# Side-chain changes in a minibinder for UPF0125 protein Lspi_1767

The target was UPF0125 protein Lspi_1767, from Legionellales.

Target sequence: MINVELIYIASDQVVTHLRMTVAEGTTVGEAIARSGLVASHPETSDLPVGVFSRTVSGDTILKNGDRMEIYRPLTIDPKQKRRDRARSGFTEPR

Starting minibinder: SELDDAFEEVLKLASDLHATPEDVINSEKRLISVIEKVIKEHPDLKVDKKKAESLKKKVQKLNSDPGMPEIKYFAENLLFFTLKVFDALDALAR

A model of the two together, with the target as the first chain:
Amino acid sequence: MINVELIYIASDQVVTHLRMTVAEGTTVGEAIARSGLVASHPETSDLPVGVFSRTVSGDTILKNGDRMEIYRPLTIDPKQKRRDRARSGFTEPR
Amino acid sequence: SELDDAFEEVLKLASDLHATPEDVINSEKRLISVIEKVIKEHPDLKVDKKKAESLKKKVQKLNSDPGMPEIKYFAENLLFFTLKVFDALDALAR
């Protein structure tokens, strides 16, 4: 059995920080599936995952002490931001 | 512009699944430095200068080993503040 953590910061700033015990050989994807995170935050089901600030695949085998992280996209849409700036420059109505 | 380039760098790196925490934090520090330069160059700029100082203090704390979710959340706040700096510059140019 190994001890691992899971952290997710939702767009509304709610922090989920879970501590879990899983069997040795458990993958990142399996641990997240068992965590209950998707039930409480359905948007996380297809989001990228990382360990210690490095993106990994869900097939990655966990080690004792690993901290899993769920990465959500920024709320600023890069395509909309670039299009808006190209149209407006530094001029924008109130 | 230097402000536009720094904004786009933070947006790109904070959205990049393979960016390191160091790369993202450095881009945030650069954007804050450019914002400070803009504020200094435009004494009449209508921006929340206390918020700019708060963001500067917060980015220094990110160097003390936060997770990537916290770093990306800070990037989002910084980018929204920078949009207000762009709006203020546009208003000043009128």

Every structure and outcome described here was predicted by computation, and none was measured.

## Trial 1: Lys72

Methionine in place of the binder's Lys72 left predicted affinity about the same, so the starting design remained the current lead. From helix 4, the lysine had only grazed target Tyr71 and Leu74, and methionine merely brushed those two and Arg72. Elsewhere, binder Leu17 gained packing against target Tyr71, while binder Asp4 lost its salt bridge to target Arg85.

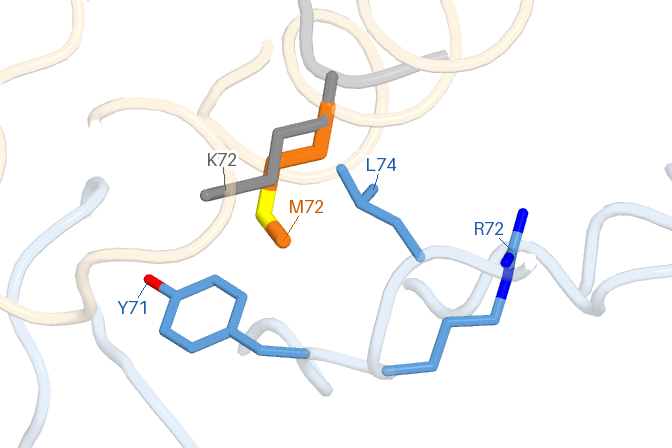
Methionine (orange) in place of binder Lys72 (gray), with target Tyr71, Arg72 and Leu74 in blue. Here and below, any dashes link polar atoms that lie close in one sampled model; some don't hold up in repeat predictions, and the text doesn't count them.

## Trial 2: Leu79

With phenylalanine in place of Leu79, the binder was predicted to bind more weakly, and leucine stayed. This helix 4 leucine rested against target Ile76. The larger, flat ring may have fitted poorly there, but it could not be placed reliably, leaving the cause uncertain.

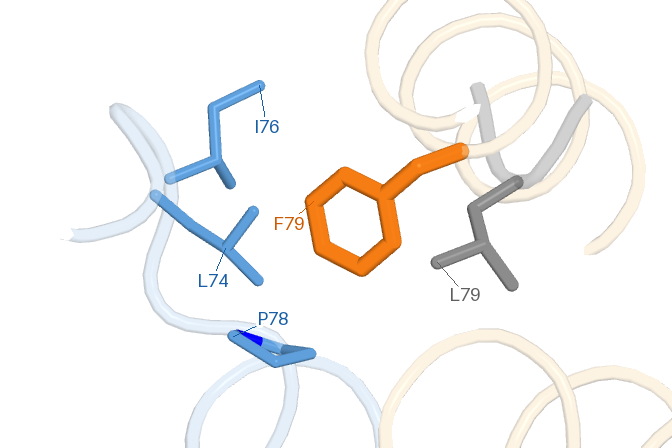
Phenylalanine in place of Leu79, with target Leu74, Ile76 and Pro78.

## Trial 3: Gly67

Predicted affinity rose sharply with proline in place of binder Gly67, and this variant became the current lead. In the loop just before helix 4, glycine had scarcely reached target Ser53, Arg67 and Glu69. Proline packed against target Ile7 and Arg67, and the binder shifted, losing the salt bridge from its Asp4 to target Arg85. The ring probably helped both by adding nonpolar surface and by restraining a flexible backbone.

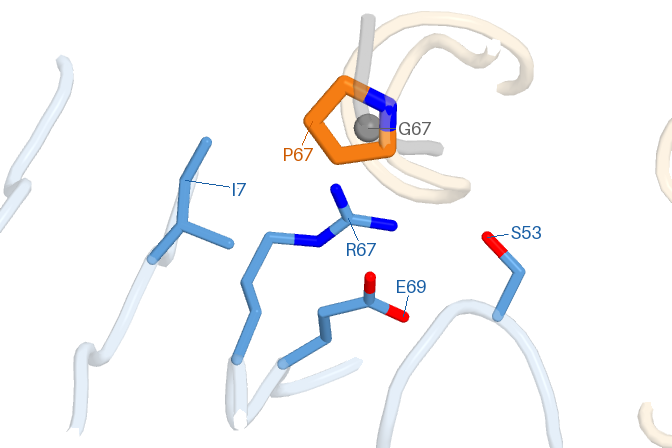
Proline in place of Gly67, with target Ile7, Ser53, Arg67 and Glu69.

## Trial 4: Glu8

Tyrosine in place of Glu8, on the binder's helix 1, was expected to reduce affinity greatly and was dropped. In the current lead, the glutamate formed a salt bridge with target Lys81. Tyrosine lay against that lysine but could not balance its charge, which likely explains the loss. Binder Phe86 also gained packing with target Arg82, while binder Asp90 left target Arg85.

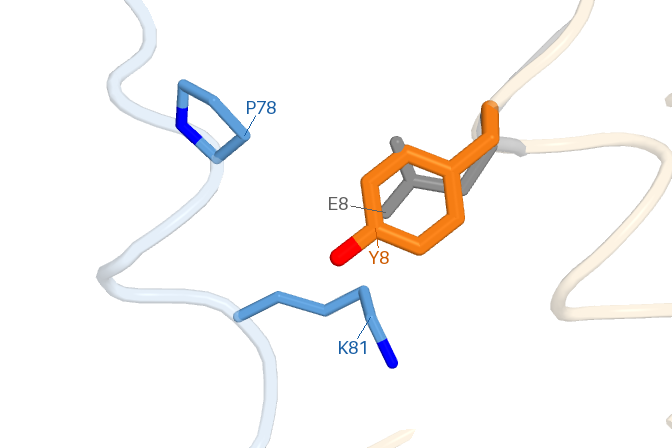
Tyrosine in place of Glu8, with target Pro78 and Lys81.

## Trial 5: Phe81

Threonine in place of binder Phe81 lowered predicted affinity, so phenylalanine was kept. Neither residue made a consistent target contact from this helix 4 position, and the only interface loss was binder Asp90's packing against target Arg85. The contacts explain little here, though a small, β-branched residue may have supported the helical fold less well.

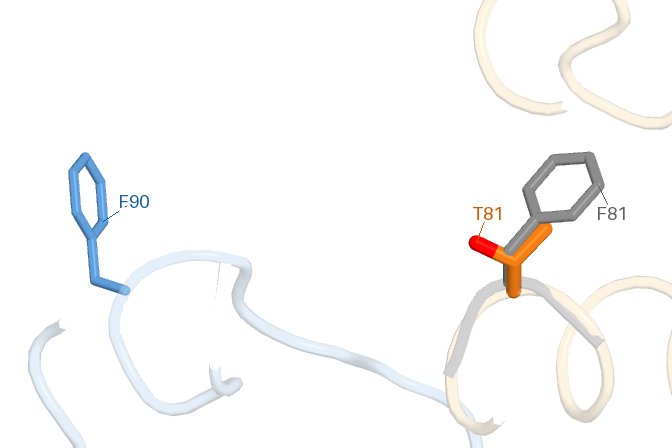
Threonine in place of Phe81, with target Phe90.

## Trial 6: Pro69

The design with histidine in place of Pro69 was expected to be a much weaker binder and was set aside. Near the start of helix 4, proline nestled against target Ile9, Glu69 and Tyr71. Histidine had no dependable modelled position, so it is only an inference that this patch preferred a compact, nonpolar ring.

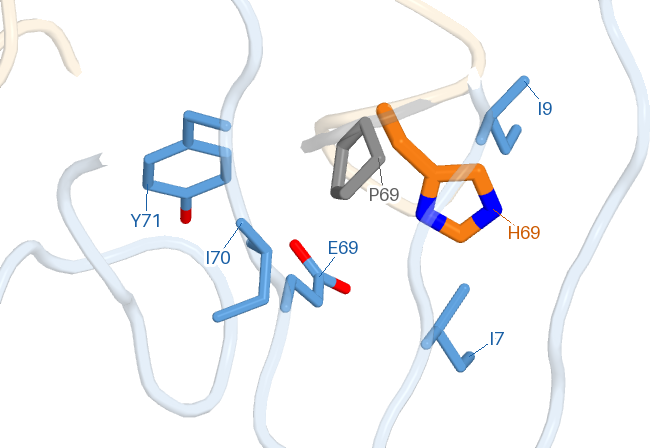
Histidine in place of Pro69, with target Ile7, Ile9, Glu69, Ile70 and Tyr71.

## Trial 7: Met68

Predicted affinity fell steeply with phenylalanine in place of binder Met68, and the current lead stood. Both residues packed from helix 4 against target Ser53 and Tyr71, but the backbone hydrogen bond to Ser53 disappeared with phenylalanine. The binder shifted, and its Asp4, Phe7 and Glu8 all lost hold of target Lys81. New contacts from binder Tyr73 to target Arg72 and Leu74 did not compensate. The rigid ring seemingly could not follow the surface as methionine's flexible chain had.

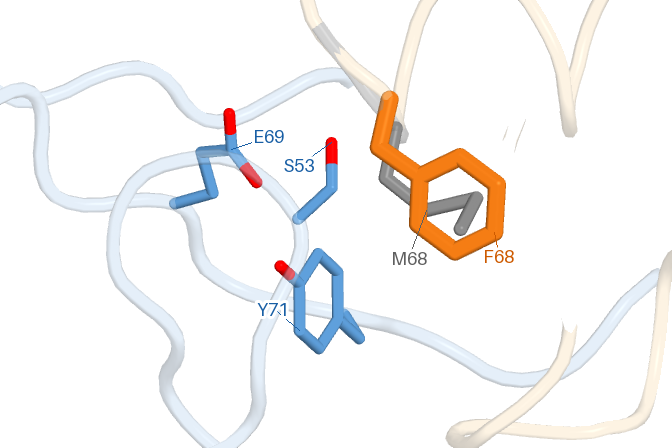
Phenylalanine in place of Met68, with target Ser53, Glu69 and Tyr71.

## Trial 8: Pro21

Alanine in place of Pro21, on binder helix 2, was expected to reduce affinity and was not kept. Proline had pressed against target Ser53, which alanine's methyl group hardly reached. The binder also moved, and its Asp4 and Phe86 lost their contacts with target Lys81, suggesting that proline helped seat the wider interface.

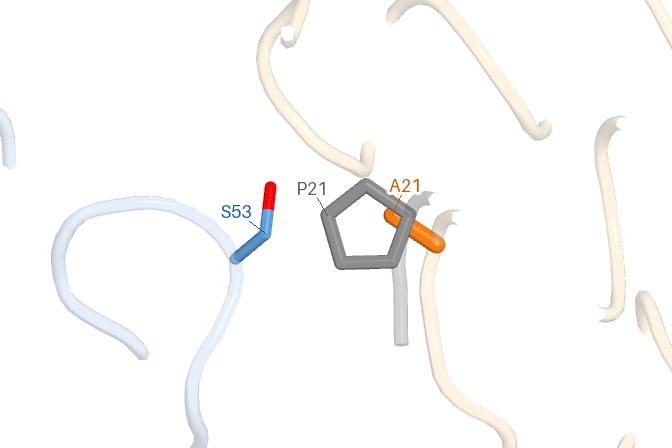
Alanine in place of Pro21, with target Ser53.

## Trial 9: Leu11

With tyrosine in place of Leu11, the binder was predicted to bind more tightly and became the current lead. From helix 1, leucine had packed only against target Pro78, whereas tyrosine spanned Leu74, Ile76 and Pro78. Fuller coverage of this nonpolar stretch probably supplied the gain. The binder also resettled, adding packing from its Phe7 to target Pro78 and from its Asp4 and Glu8 to target Lys81, while its Asp90 left target Arg85.

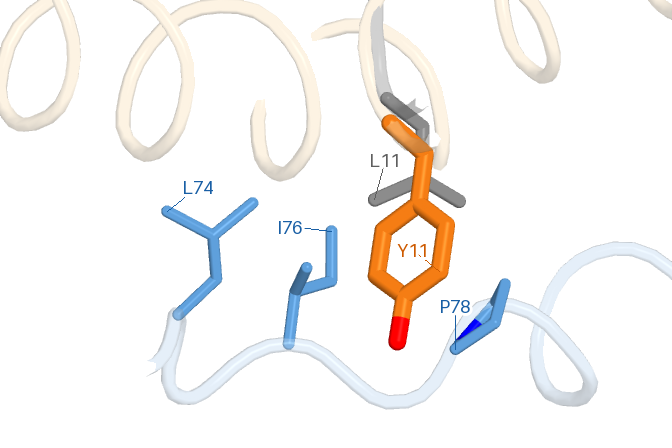
Tyrosine in place of Leu11, with target Leu74, Ile76 and Pro78.

## Trial 10: Arg94

Glutamine in place of the binder's C-terminal Arg94 made no real difference to predicted affinity, and arginine stayed. Neither side chain engaged the target steadily. A close approach between two negative charges, binder Asp90 and target Asp84, disappeared without evident benefit.

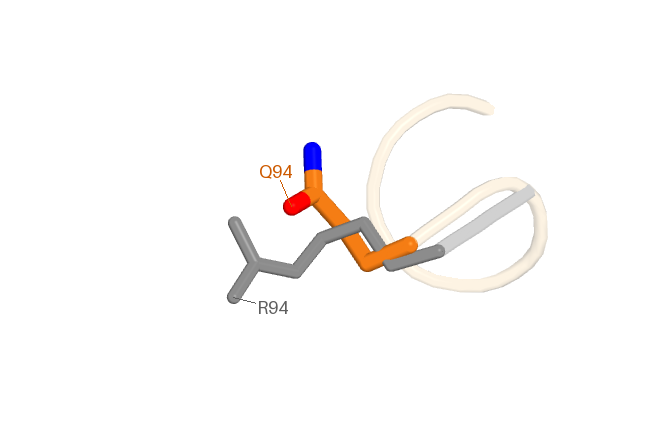
Glutamine in place of binder Arg94, with no target residue near enough to show.

## Trial 11: Met68

Leucine in place of Met68 was expected to make a weaker binder, so methionine was retained. Leucine preserved the backbone hydrogen bond to target Ser53 and the packing against target Ser53 and Tyr71, so the contacts do not account for the decline. Together with the phenylalanine result, this suggests that the site suited a slender, unbranched side chain.

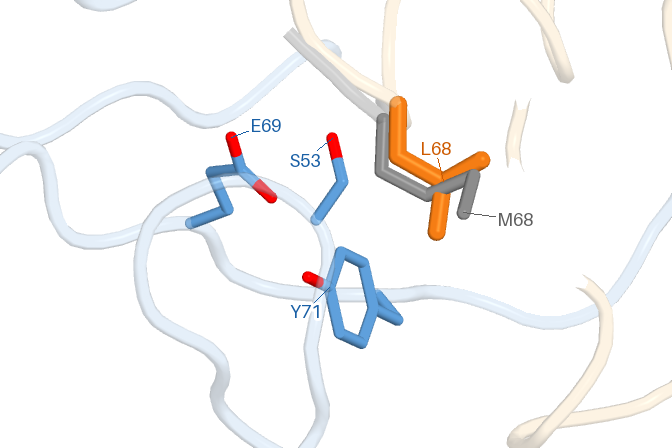
Leucine in place of Met68, with target Ser53, Glu69 and Tyr71.

## Trial 12: Tyr73

Leucine in place of binder Tyr73 was expected to enhance affinity, and the change entered the current lead. On helix 4, tyrosine had packed against target Ile9 and Gln13 and hydrogen-bonded to the latter. Leucine kept the packing, while binder Asn77 took over hydrogen bonding to that glutamine, perhaps given room by the smaller side chain. Binder Asp90 also drew away from target Asp84, although the same separation had accompanied no gain in trials 10 and 11.

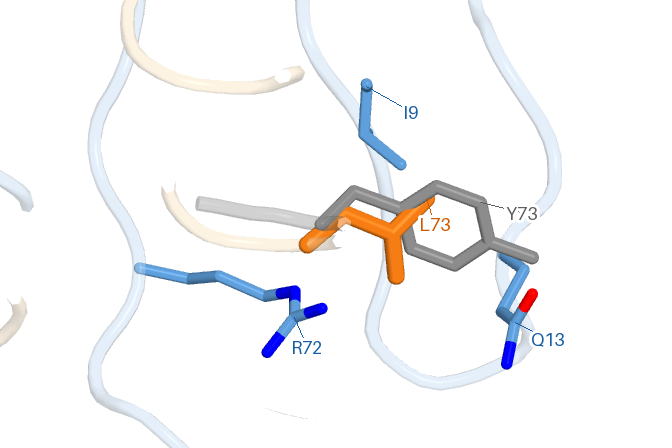
Leucine in place of Tyr73, with target Ile9, Gln13 and Arg72.

## Trial 13: Leu17

Predicted affinity fell with lysine in place of Leu17, a binder loop residue, and the change was discarded. Both residues lay against target Pro48 and made a backbone hydrogen bond to target Thr55. These unchanged contacts offer no explanation, though partly shielding a charge from water may have carried a cost.

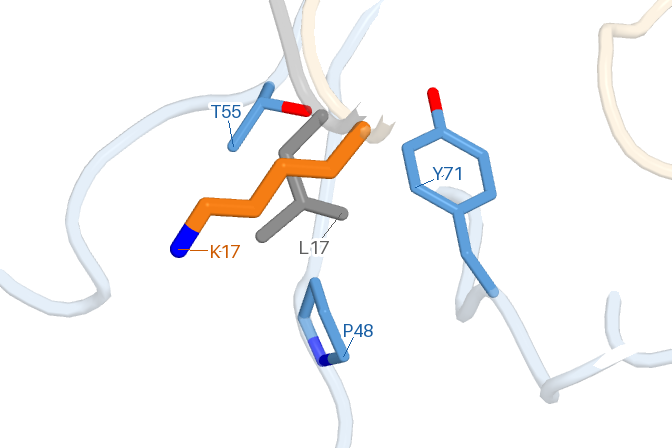
Lysine in place of Leu17, with target Pro48, Thr55 and Tyr71.

## Trial 14: Asp87

With serine in place of binder Asp87, predicted affinity held roughly level, and the current lead was unchanged. The helix 4 aspartate had no lasting target contact, and serine only skimmed target Asp84, as might be expected at the rim of an interface.

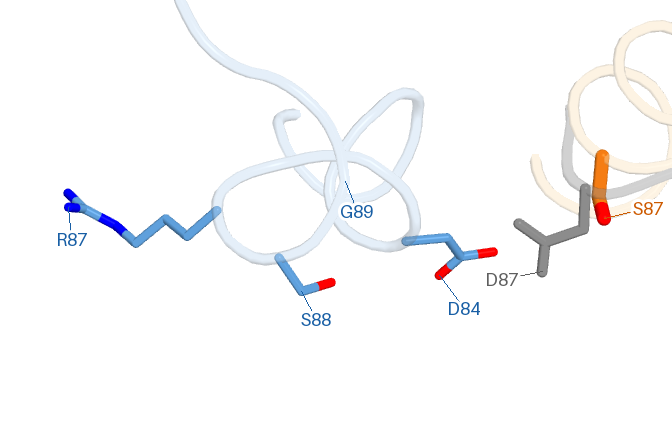
Serine in place of Asp87, with target Asp84, Arg87, Ser88 and Gly89.

## Trial 15: Ser15

The binder with isoleucine in place of Ser15 was predicted to bind about as tightly as the current lead and was not carried forward. From helix 1, serine had made glancing contact with target Leu74, while isoleucine packed against it. The extra contact may have added little because binder Tyr11 already covered part of that leucine.

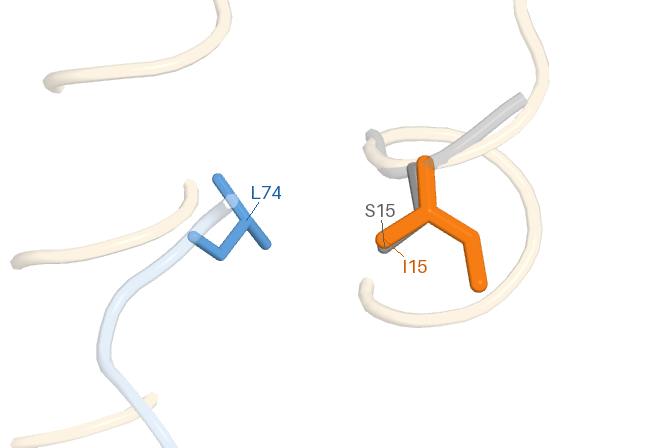
Isoleucine in place of Ser15, with target Leu74.

## Trial 16: Pro67

Aspartate in place of binder Pro67 reduced predicted affinity, and proline stayed. Aspartate traded the packing against target Ile7 and Arg67 for a salt bridge to Arg67, but brought its negative charge close to target Glu69. Binder Pro66 lost its backbone hydrogen bond to target Ser53 and binder Leu73 left target Ile9, although binder Lys72 gained packing with target Tyr71. As in the comparison with glycine, proline's rigidity and nonpolar surface appeared to suit this loop better.

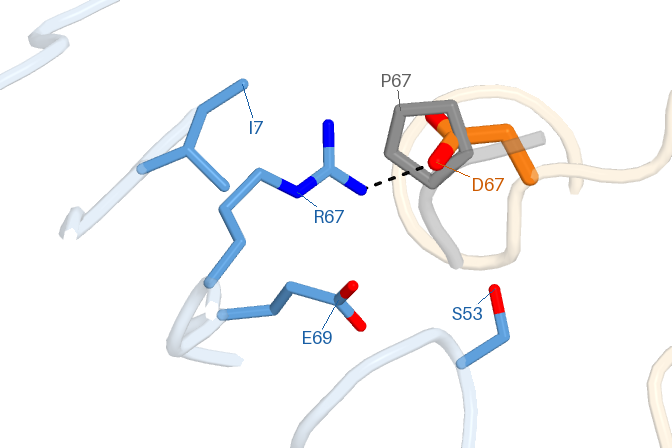
Aspartate in place of Pro67, with target Ile7, Ser53, Arg67 and Glu69.

## What this target wants from a binder

The best design came from trial 12, carrying tyrosine in place of Leu11, proline in place of Gly67 and leucine in place of Tyr73. It was predicted to bind far more tightly than the start, through a confidently modelled interface.

Final sequence: SELDDAFEEVYKLASDLHATPEDVINSEKRLISVIEKVIKEHPDLKVDKKKAESLKKKVQKLNSDPPMPEIKLFAENLLFFTLKVFDALDALAR

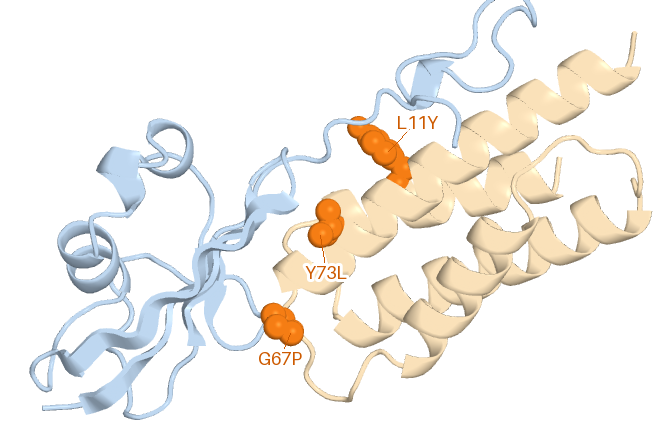
The final complex, with the target pale blue, the binder pale orange and side chains that differ from the start as orange spheres.

Around the beginning of binder helix 4, the predictions favored closely fitted nonpolar side chains: Pro67 against target Ile7 and Arg67, flexible Met68 against target Ser53 and Tyr71, and Pro69 against target Ile9, Glu69 and Tyr71. Binder Leu73 was preferred beside target Ile9 and Gln13, with binder Asn77 supplying the hydrogen bond. Binder Leu17 and Pro21 suited target Pro48 and Ser53, respectively.

Across target Leu74, Ile76 and Pro78, the predictions favored a broad aromatic ring at binder position 11, and opposite target Lys81 they favored an acid at binder position 8. Binder Asp4 also paired with that lysine, binder Glu76 held target Arg72 and Thr75, and binder Phe7, Leu79, Phe80 and Leu83 surrounded target Ile76, though among these only Leu79 was varied.

The changes to avoid in the binder, as modelled, were aromatic rings at positions 8, 68, 69 and 79, branching at 68, lysine at 17, glycine or aspartate at 67, and smaller residues at 21 and 81. The changes tried at 15, 72, 87 and 94 offered no predicted advantage.